The starting design was a 120-residue nanobody (VHH) modelled against a mostly helical surface of the Chlamydia UPF0235 protein CPn_0497/CP_0257/CPj0497/CpB0517. All structures and binding outcomes here are computer predictions rather than measurements.

Target sequence: MDDSWILEVKVTPKAKENKIVGFDGQALKVRVTEPPEKGKANDAVISLLAKALSLPKRDVTLIAGETSRKKKFLLPNRVQDIIFSLHIDV

Starting design: EVQLLESGGGEVQPGGSLRLSCAASGFTISTAYMSWYRQAPGKQREWVSEISNRGRTYYAESVKGRFTISRDNAKNTLYLQMSSLRAEDTAVYYCAKFVLTDALEGEHHWGQGTLVTVKP

Numbering is sequential along each chain rather than by antibody convention. The binder's CDR2 surrounded target Asp81 with Ser52, Arg54 and Arg56, while binder Trp47, Glu50 and Tyr58 met target Arg78. Tyr33 of CDR1 and Phe98 of CDR3 shared target Ile82, and the rest of CDR3 reached target Ile20, Lys51, Ala52 and Leu86. Each step edited the baseline, the best design up to that point.

Step 1 made the edit F98M in CDR3, where the phenylalanine rested against target Leu53, Ser54 and Ile82. The variant underperformed the baseline in silico. It could not be placed reliably on the target, perhaps because a flexible methionine filled this largely hydrophobic patch less well than a flat ring.

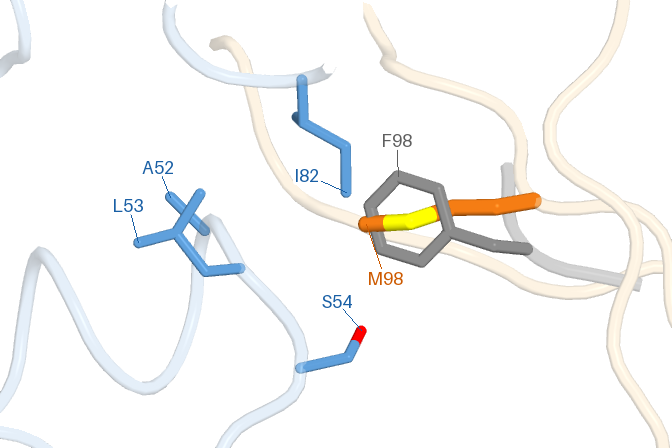
F98M near target Leu53, Ser54 and Ile82, with the old side chain gray, the new one orange and target residues blue. Each close-up shows one of several predicted models, with close polar atoms joined by dashes; only those that persist from model to model count as bonds in the text.

Step 2, G106N, replaced a CDR3 glycine whose backbone hydrogen-bonded to the backbone of target Lys51 and Ala52. In silico it underperformed, and its binding position was uncertain. Such a close approach of two backbones may have left little room for a side chain.

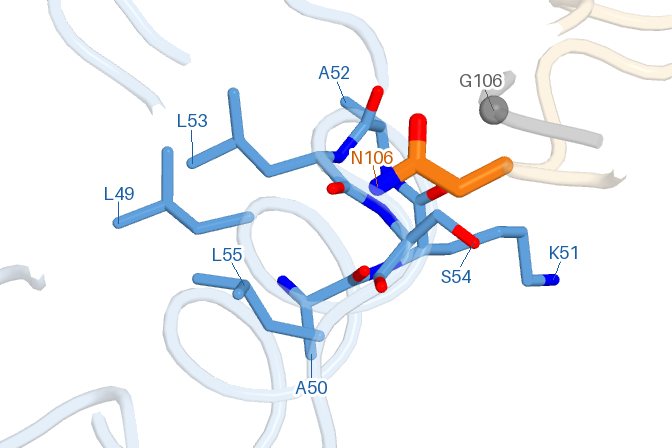
G106N, laid onto the earlier pose, near target Lys51, Ala52 and Leu53.

Step 3 combined L104I and E105H in CDR3. The leucine had contacted target Ile20 and Leu86, and the glutamate target Lys51. The pair underperformed in silico and gave no dependable complex. Branching nearer the backbone or the lost negative charge could have been responsible.

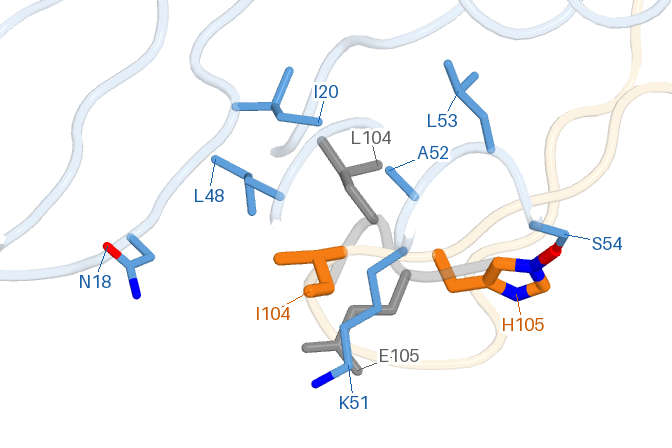
L104I and E105H near target Ile20, Leu48 and Lys51.

In step 4, H108T changed a CDR3 histidine that only grazed target Ser54. The edit underperformed in silico, leaving the binder without a clear placement. So slight a contact did not explain the loss.

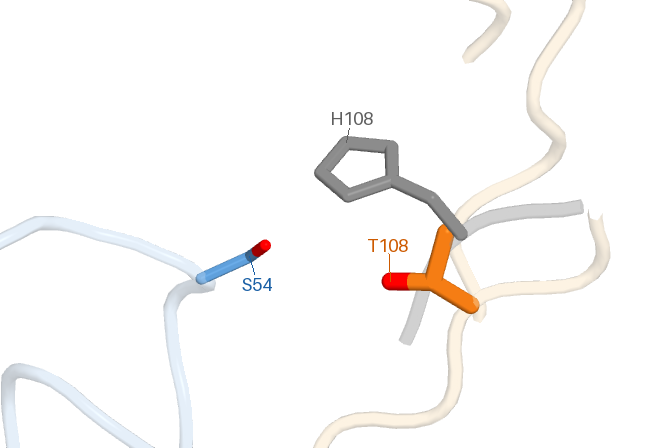
H108T beside target Ser54.

Step 5, L104D, put an acid where the binder's leucine met target Ile20 and Leu86. The baseline outperformed it in silico. No trustworthy arrangement emerged, plausibly because burying a charge between hydrophobic side chains is costly.

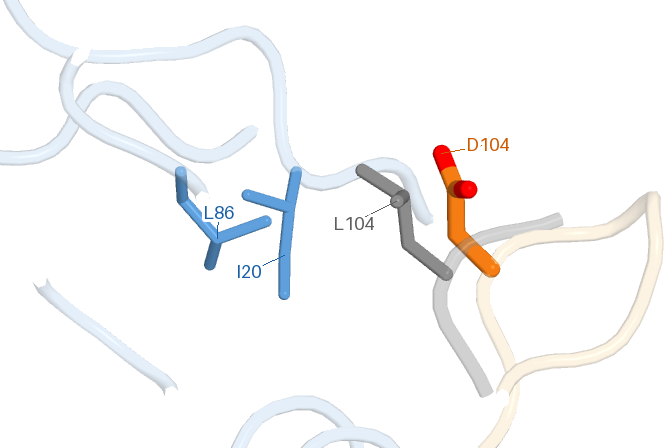
L104D, laid onto the earlier pose, near target Ile20 and Leu86.

Step 6 tried G106Y at the binder glycine paired with the backbone of target Lys51 and Ala52. This variant underperformed in silico and had no well-defined position. The ring probably crowded the pairing, or the loop needed backbone angles that glycine adopts most easily.

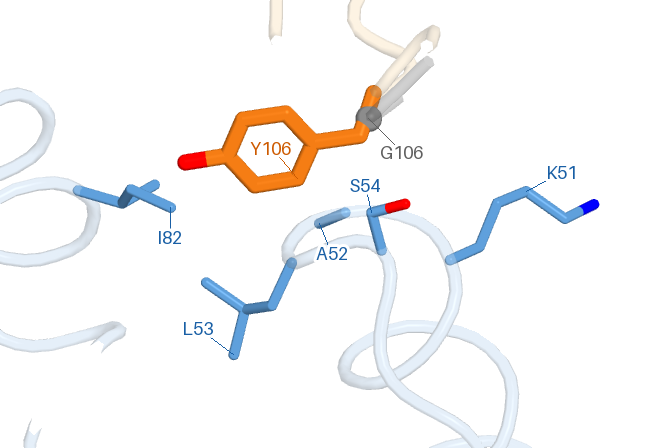
G106Y, laid onto the earlier pose, near target Lys51, Ala52 and Ile82.

Step 7, Y33F, removed the hydroxyl from a CDR1 tyrosine that lay against target Asp81 and Ile82 and hydrogen-bonded to their backbone. It outperformed the starting design in silico and became the baseline. The ring kept both neighbours, and new hydrogen bonds joined binder Arg56 to target Gln80 and the backbone of binder Gly106 to target Ser54. The ring was apparently the useful part, and losing the hydroxyl may have let the interface settle.

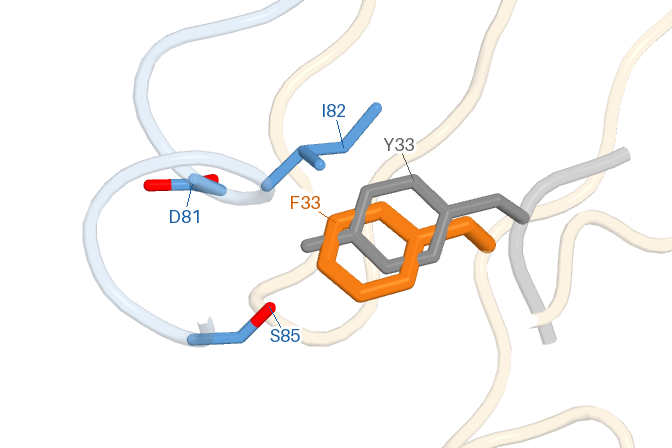
Y33F near target Asp81, Ile82 and Ser85.

Step 8 paired R56I in CDR2 with F98I in CDR3. The arginine had bonded to target Gln80 and formed a salt bridge with Asp81, while the phenylalanine covered target Leu53, Ser54 and Ile82. Together the edits underperformed by a wide margin in silico, with no reliable complex. Losing the charge, the ring or both could account for this.

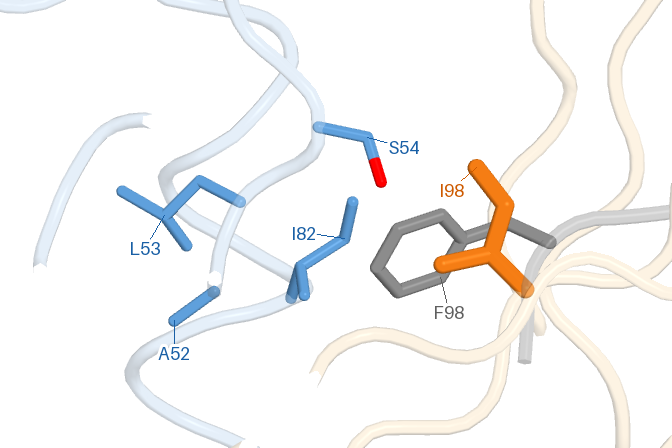
F98I near target Leu53, Ser54 and Ile82.

In step 9, E50D shortened the CDR2 acid that formed a salt bridge with target Arg78. The result was about level with the baseline in silico, and the edit was not kept. Aspartate made the same bridge, suggesting that either length could deliver the charge.

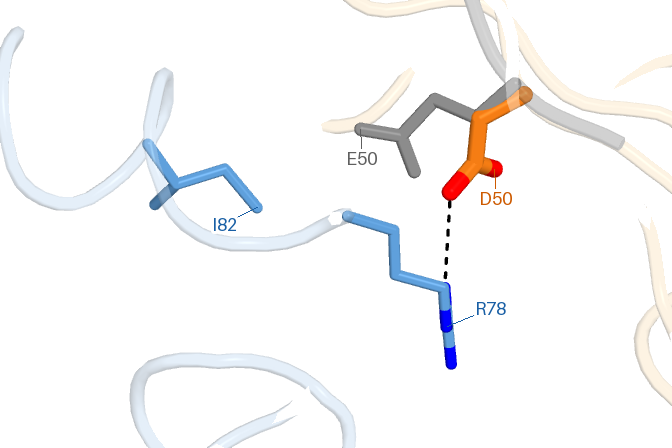
E50D near target Arg78 and Ile82.

Step 10, Y58G, removed the CDR2 side chain lying along target Asn77 and Arg78. It underperformed heavily in silico, and the binder's placement became uncertain. Glycine offered no replacement for the ring's surface and may also have loosened the strand.

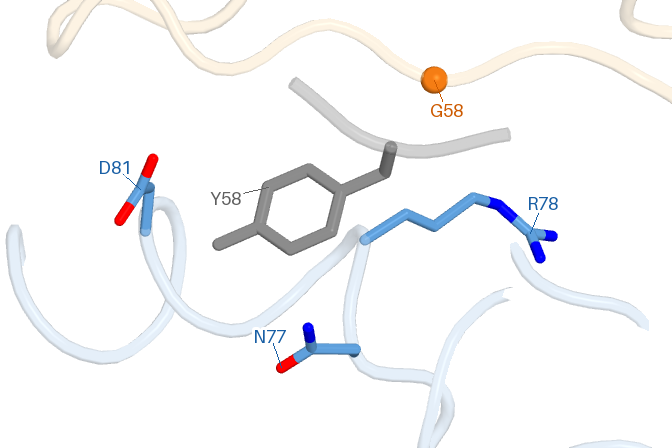
Y58G near target Asn77, Arg78 and Asp81.

Step 11 introduced G106W where the binder's backbone now hydrogen-bonded to target Lys51 and Ser54. In silico, the variant greatly underperformed and found no convincing fit. As with asparagine and tyrosine, the likely difficulty was accommodating a side chain there.

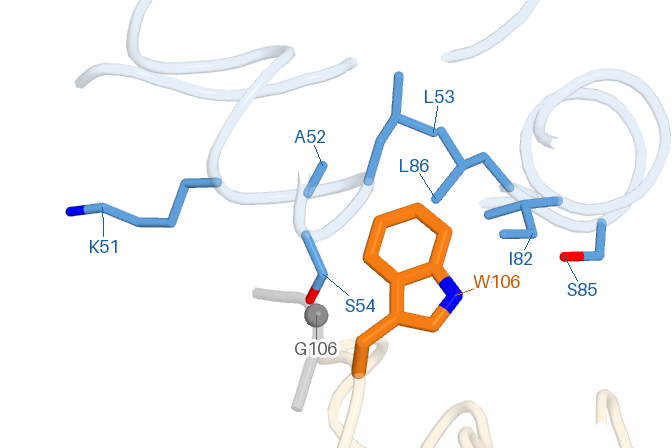
G106W, laid onto the earlier pose, near target Lys51, Ser54, Ile82 and Leu86.

Step 12, L104S, placed a small polar residue where the CDR3 leucine touched target Ile20 and Leu86. It outperformed the baseline in silico and was carried forward. Serine contacted target Lys19 and Ile20 and hydrogen-bonded to the latter's backbone. Binder Leu100 also gained contact with target Ala52, although binder Gly106 lost its bond to target Ser54. A small, neutral hydroxyl seemingly reached the backbone without the cost of aspartate's charge.

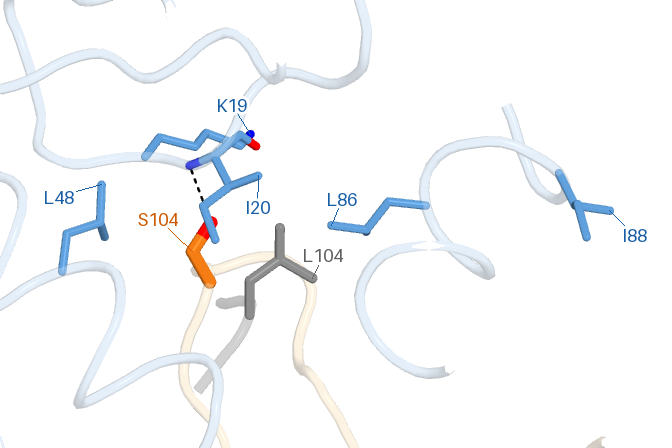
L104S near target Lys19, Ile20 and Leu86.

Step 13 applied F98M to the new baseline, in which the phenylalanine still met target Leu53, Ser54 and Ile82. The edit underperformed sharply in silico, with no dependable placement. The need for a ring appeared to persist despite the changes nearby.

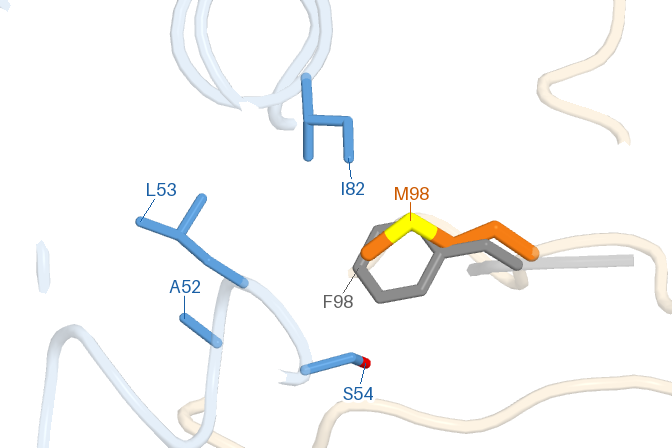
F98M near target Ala52, Leu53, Ser54 and Ile82.

Step 14 combined Y58F, at the CDR2 ring against target Asn77 and Arg78, with E107K, at a CDR3 residue lacking any consistent target contact. The pair outperformed the baseline in silico, and both edits were kept. Binder Phe58 retained the tyrosine's partners, and Lys107 found no lasting one. The contacts did not explain the gain, and neither edit could be credited alone.

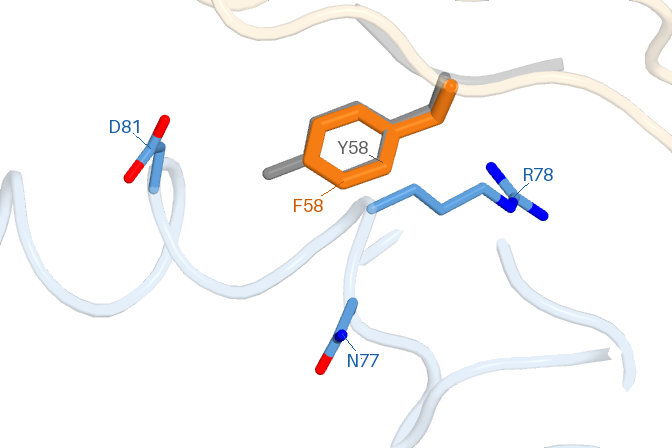
Y58F near target Asn77, Arg78 and Asp81.

In step 15, F33S and E50A replaced the binder's ring on target Asp81 and Ile82 and its acid paired with target Arg78. This design underperformed severely in silico and could not be positioned with confidence. Giving up both a hydrophobic contact and a salt bridge was the probable cause, though their shares were unknown.

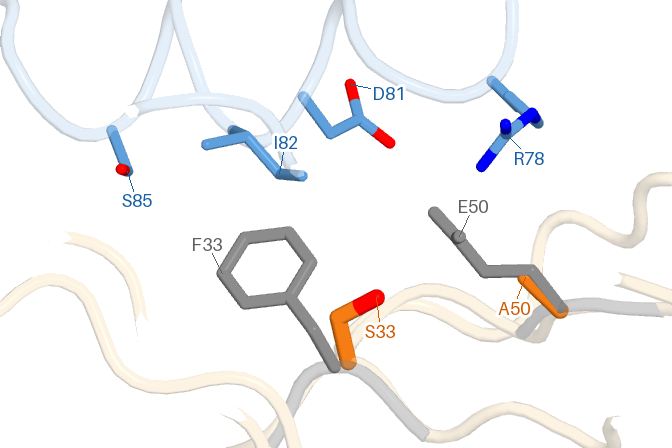
F33S and E50A, laid onto the earlier pose, near target Arg78, Asp81 and Ile82.

Step 16 made E105H alone, at a CDR3 glutamate that by now only brushed target Lys51 and Ala52. The baseline far outperformed it in silico. Histidine kept a faint contact with target Ala52, but binder Ser104 no longer nestled against target Ile20, and binder Gly106 lost its backbone bond to target Lys51. The glutamate may have helped position the loop, perhaps through attraction to that lysine.

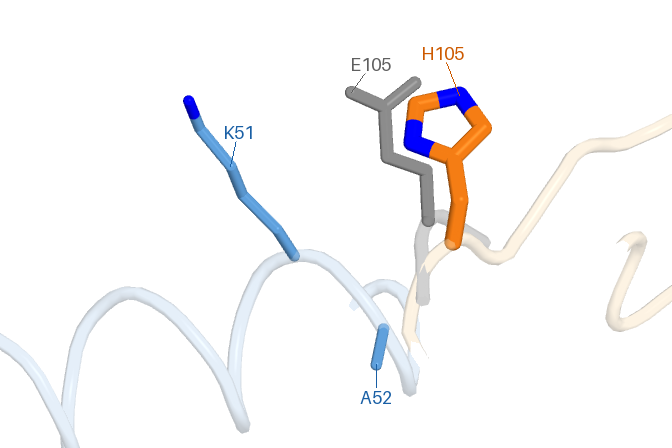
E105H near target Lys51 and Ala52.

Step 17, F58T, exchanged the CDR2 ring on target Asn77 and Arg78 for a short, branched side chain. It underperformed in silico. Threonine reached only Arg78, and that arginine's salt bridge with binder Glu50 disappeared. The ring may therefore have helped hold the arginine in place.

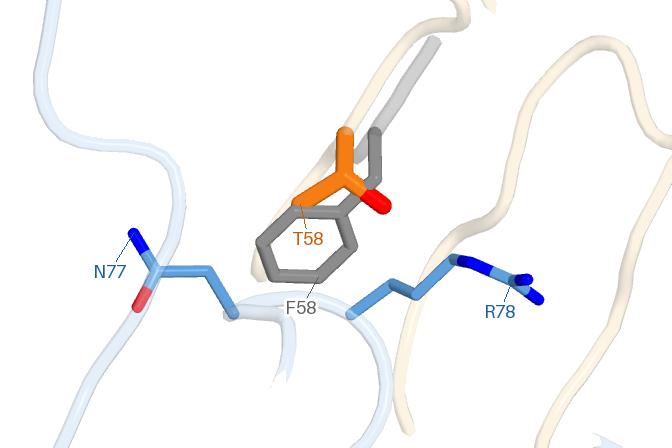
F58T near target Asn77 and Arg78.

Step 18 joined S52D in CDR2 with D102G in CDR3. The serine had touched and hydrogen-bonded to target Asp81, while the aspartate made glancing contact with target Lys19. In silico the combination underperformed by a large margin, yielding no credible complex. Repulsion between the new acid and target Asp81 was a plausible cause, but a more flexible CDR3 could also have contributed.

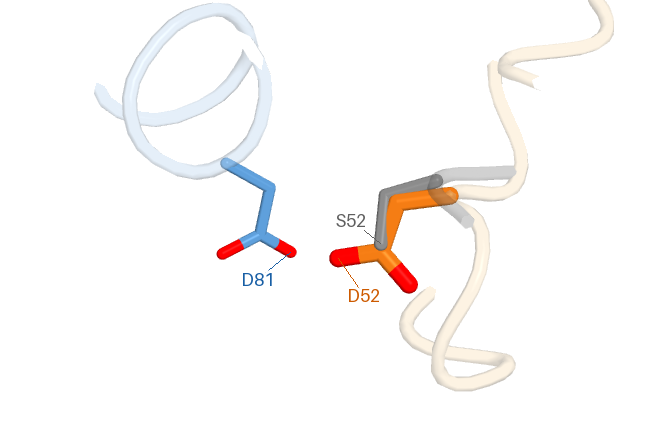
S52D, laid onto the earlier pose, beside target Asp81.

Step 19, S104F, replaced the CDR3 serine that sat against target Ile20 and bonded to its backbone. The variant strongly underperformed in silico. Phenylalanine contacted target Ile20 and Leu86, as leucine once had, but made no hydrogen bond. Hydrophobic bulk seemed a poor substitute for the serine's close polar fit.

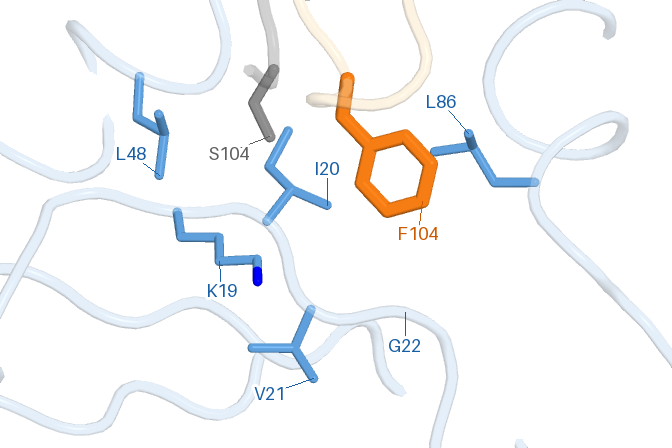
S104F near target Lys19, Ile20, Leu48 and Leu86.

The best design was the baseline from step 14, carrying Y33F, Y58F, L104S and E107K. It far outperformed the starting design in silico, and its interface was predicted with moderate confidence.

Final design: EVQLLESGGGEVQPGGSLRLSCAASGFTISTAFMSWYRQAPGKQREWVSEISNRGRTFYAESVKGRFTISRDNAKNTLYLQMSSLRAEDTAVYYCAKFVLTDASEGKHHWGQGTLVTVKP

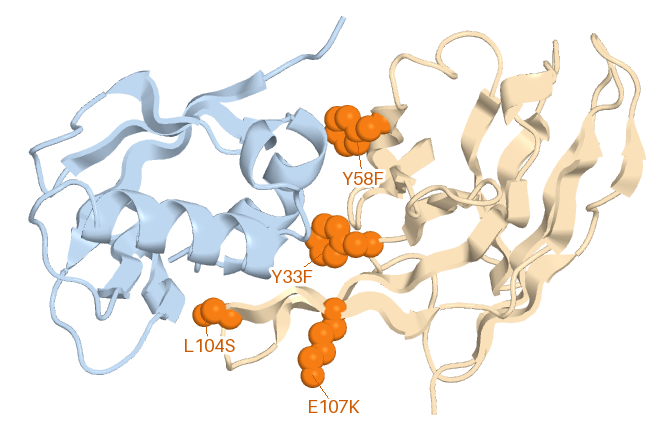
The final complex, with the target pale blue, the binder pale orange and the side chains that differ from the start as orange spheres.

Against this target, the predictions favored aromatic rings at binder positions 33 and 98 around target Ile82, and at 58 along target Asn77 and Arg78, with phenylalanine serving at all three. Target Arg78 was suited by either acid at binder position 50, alongside Trp47, which was never varied. Target Asp81 stayed surrounded by binder Ser52, Arg54 and Arg56, although none was tested alone. In CDR3, the predictions favored a small, neutral hydrogen-bonding residue at 104 for the backbone of target Ile20, glutamate at 105, and glycine at 106 for the backbone of target Lys51 and Ala52. They disfavored losing the rings, adding a sizeable side chain at 106, placing an acid or a large ring at 104, and, less certainly, facing target Asp81 with another acid. They also disfavored E105H and H108T, so light contact with the target did not mean that a position was free to change.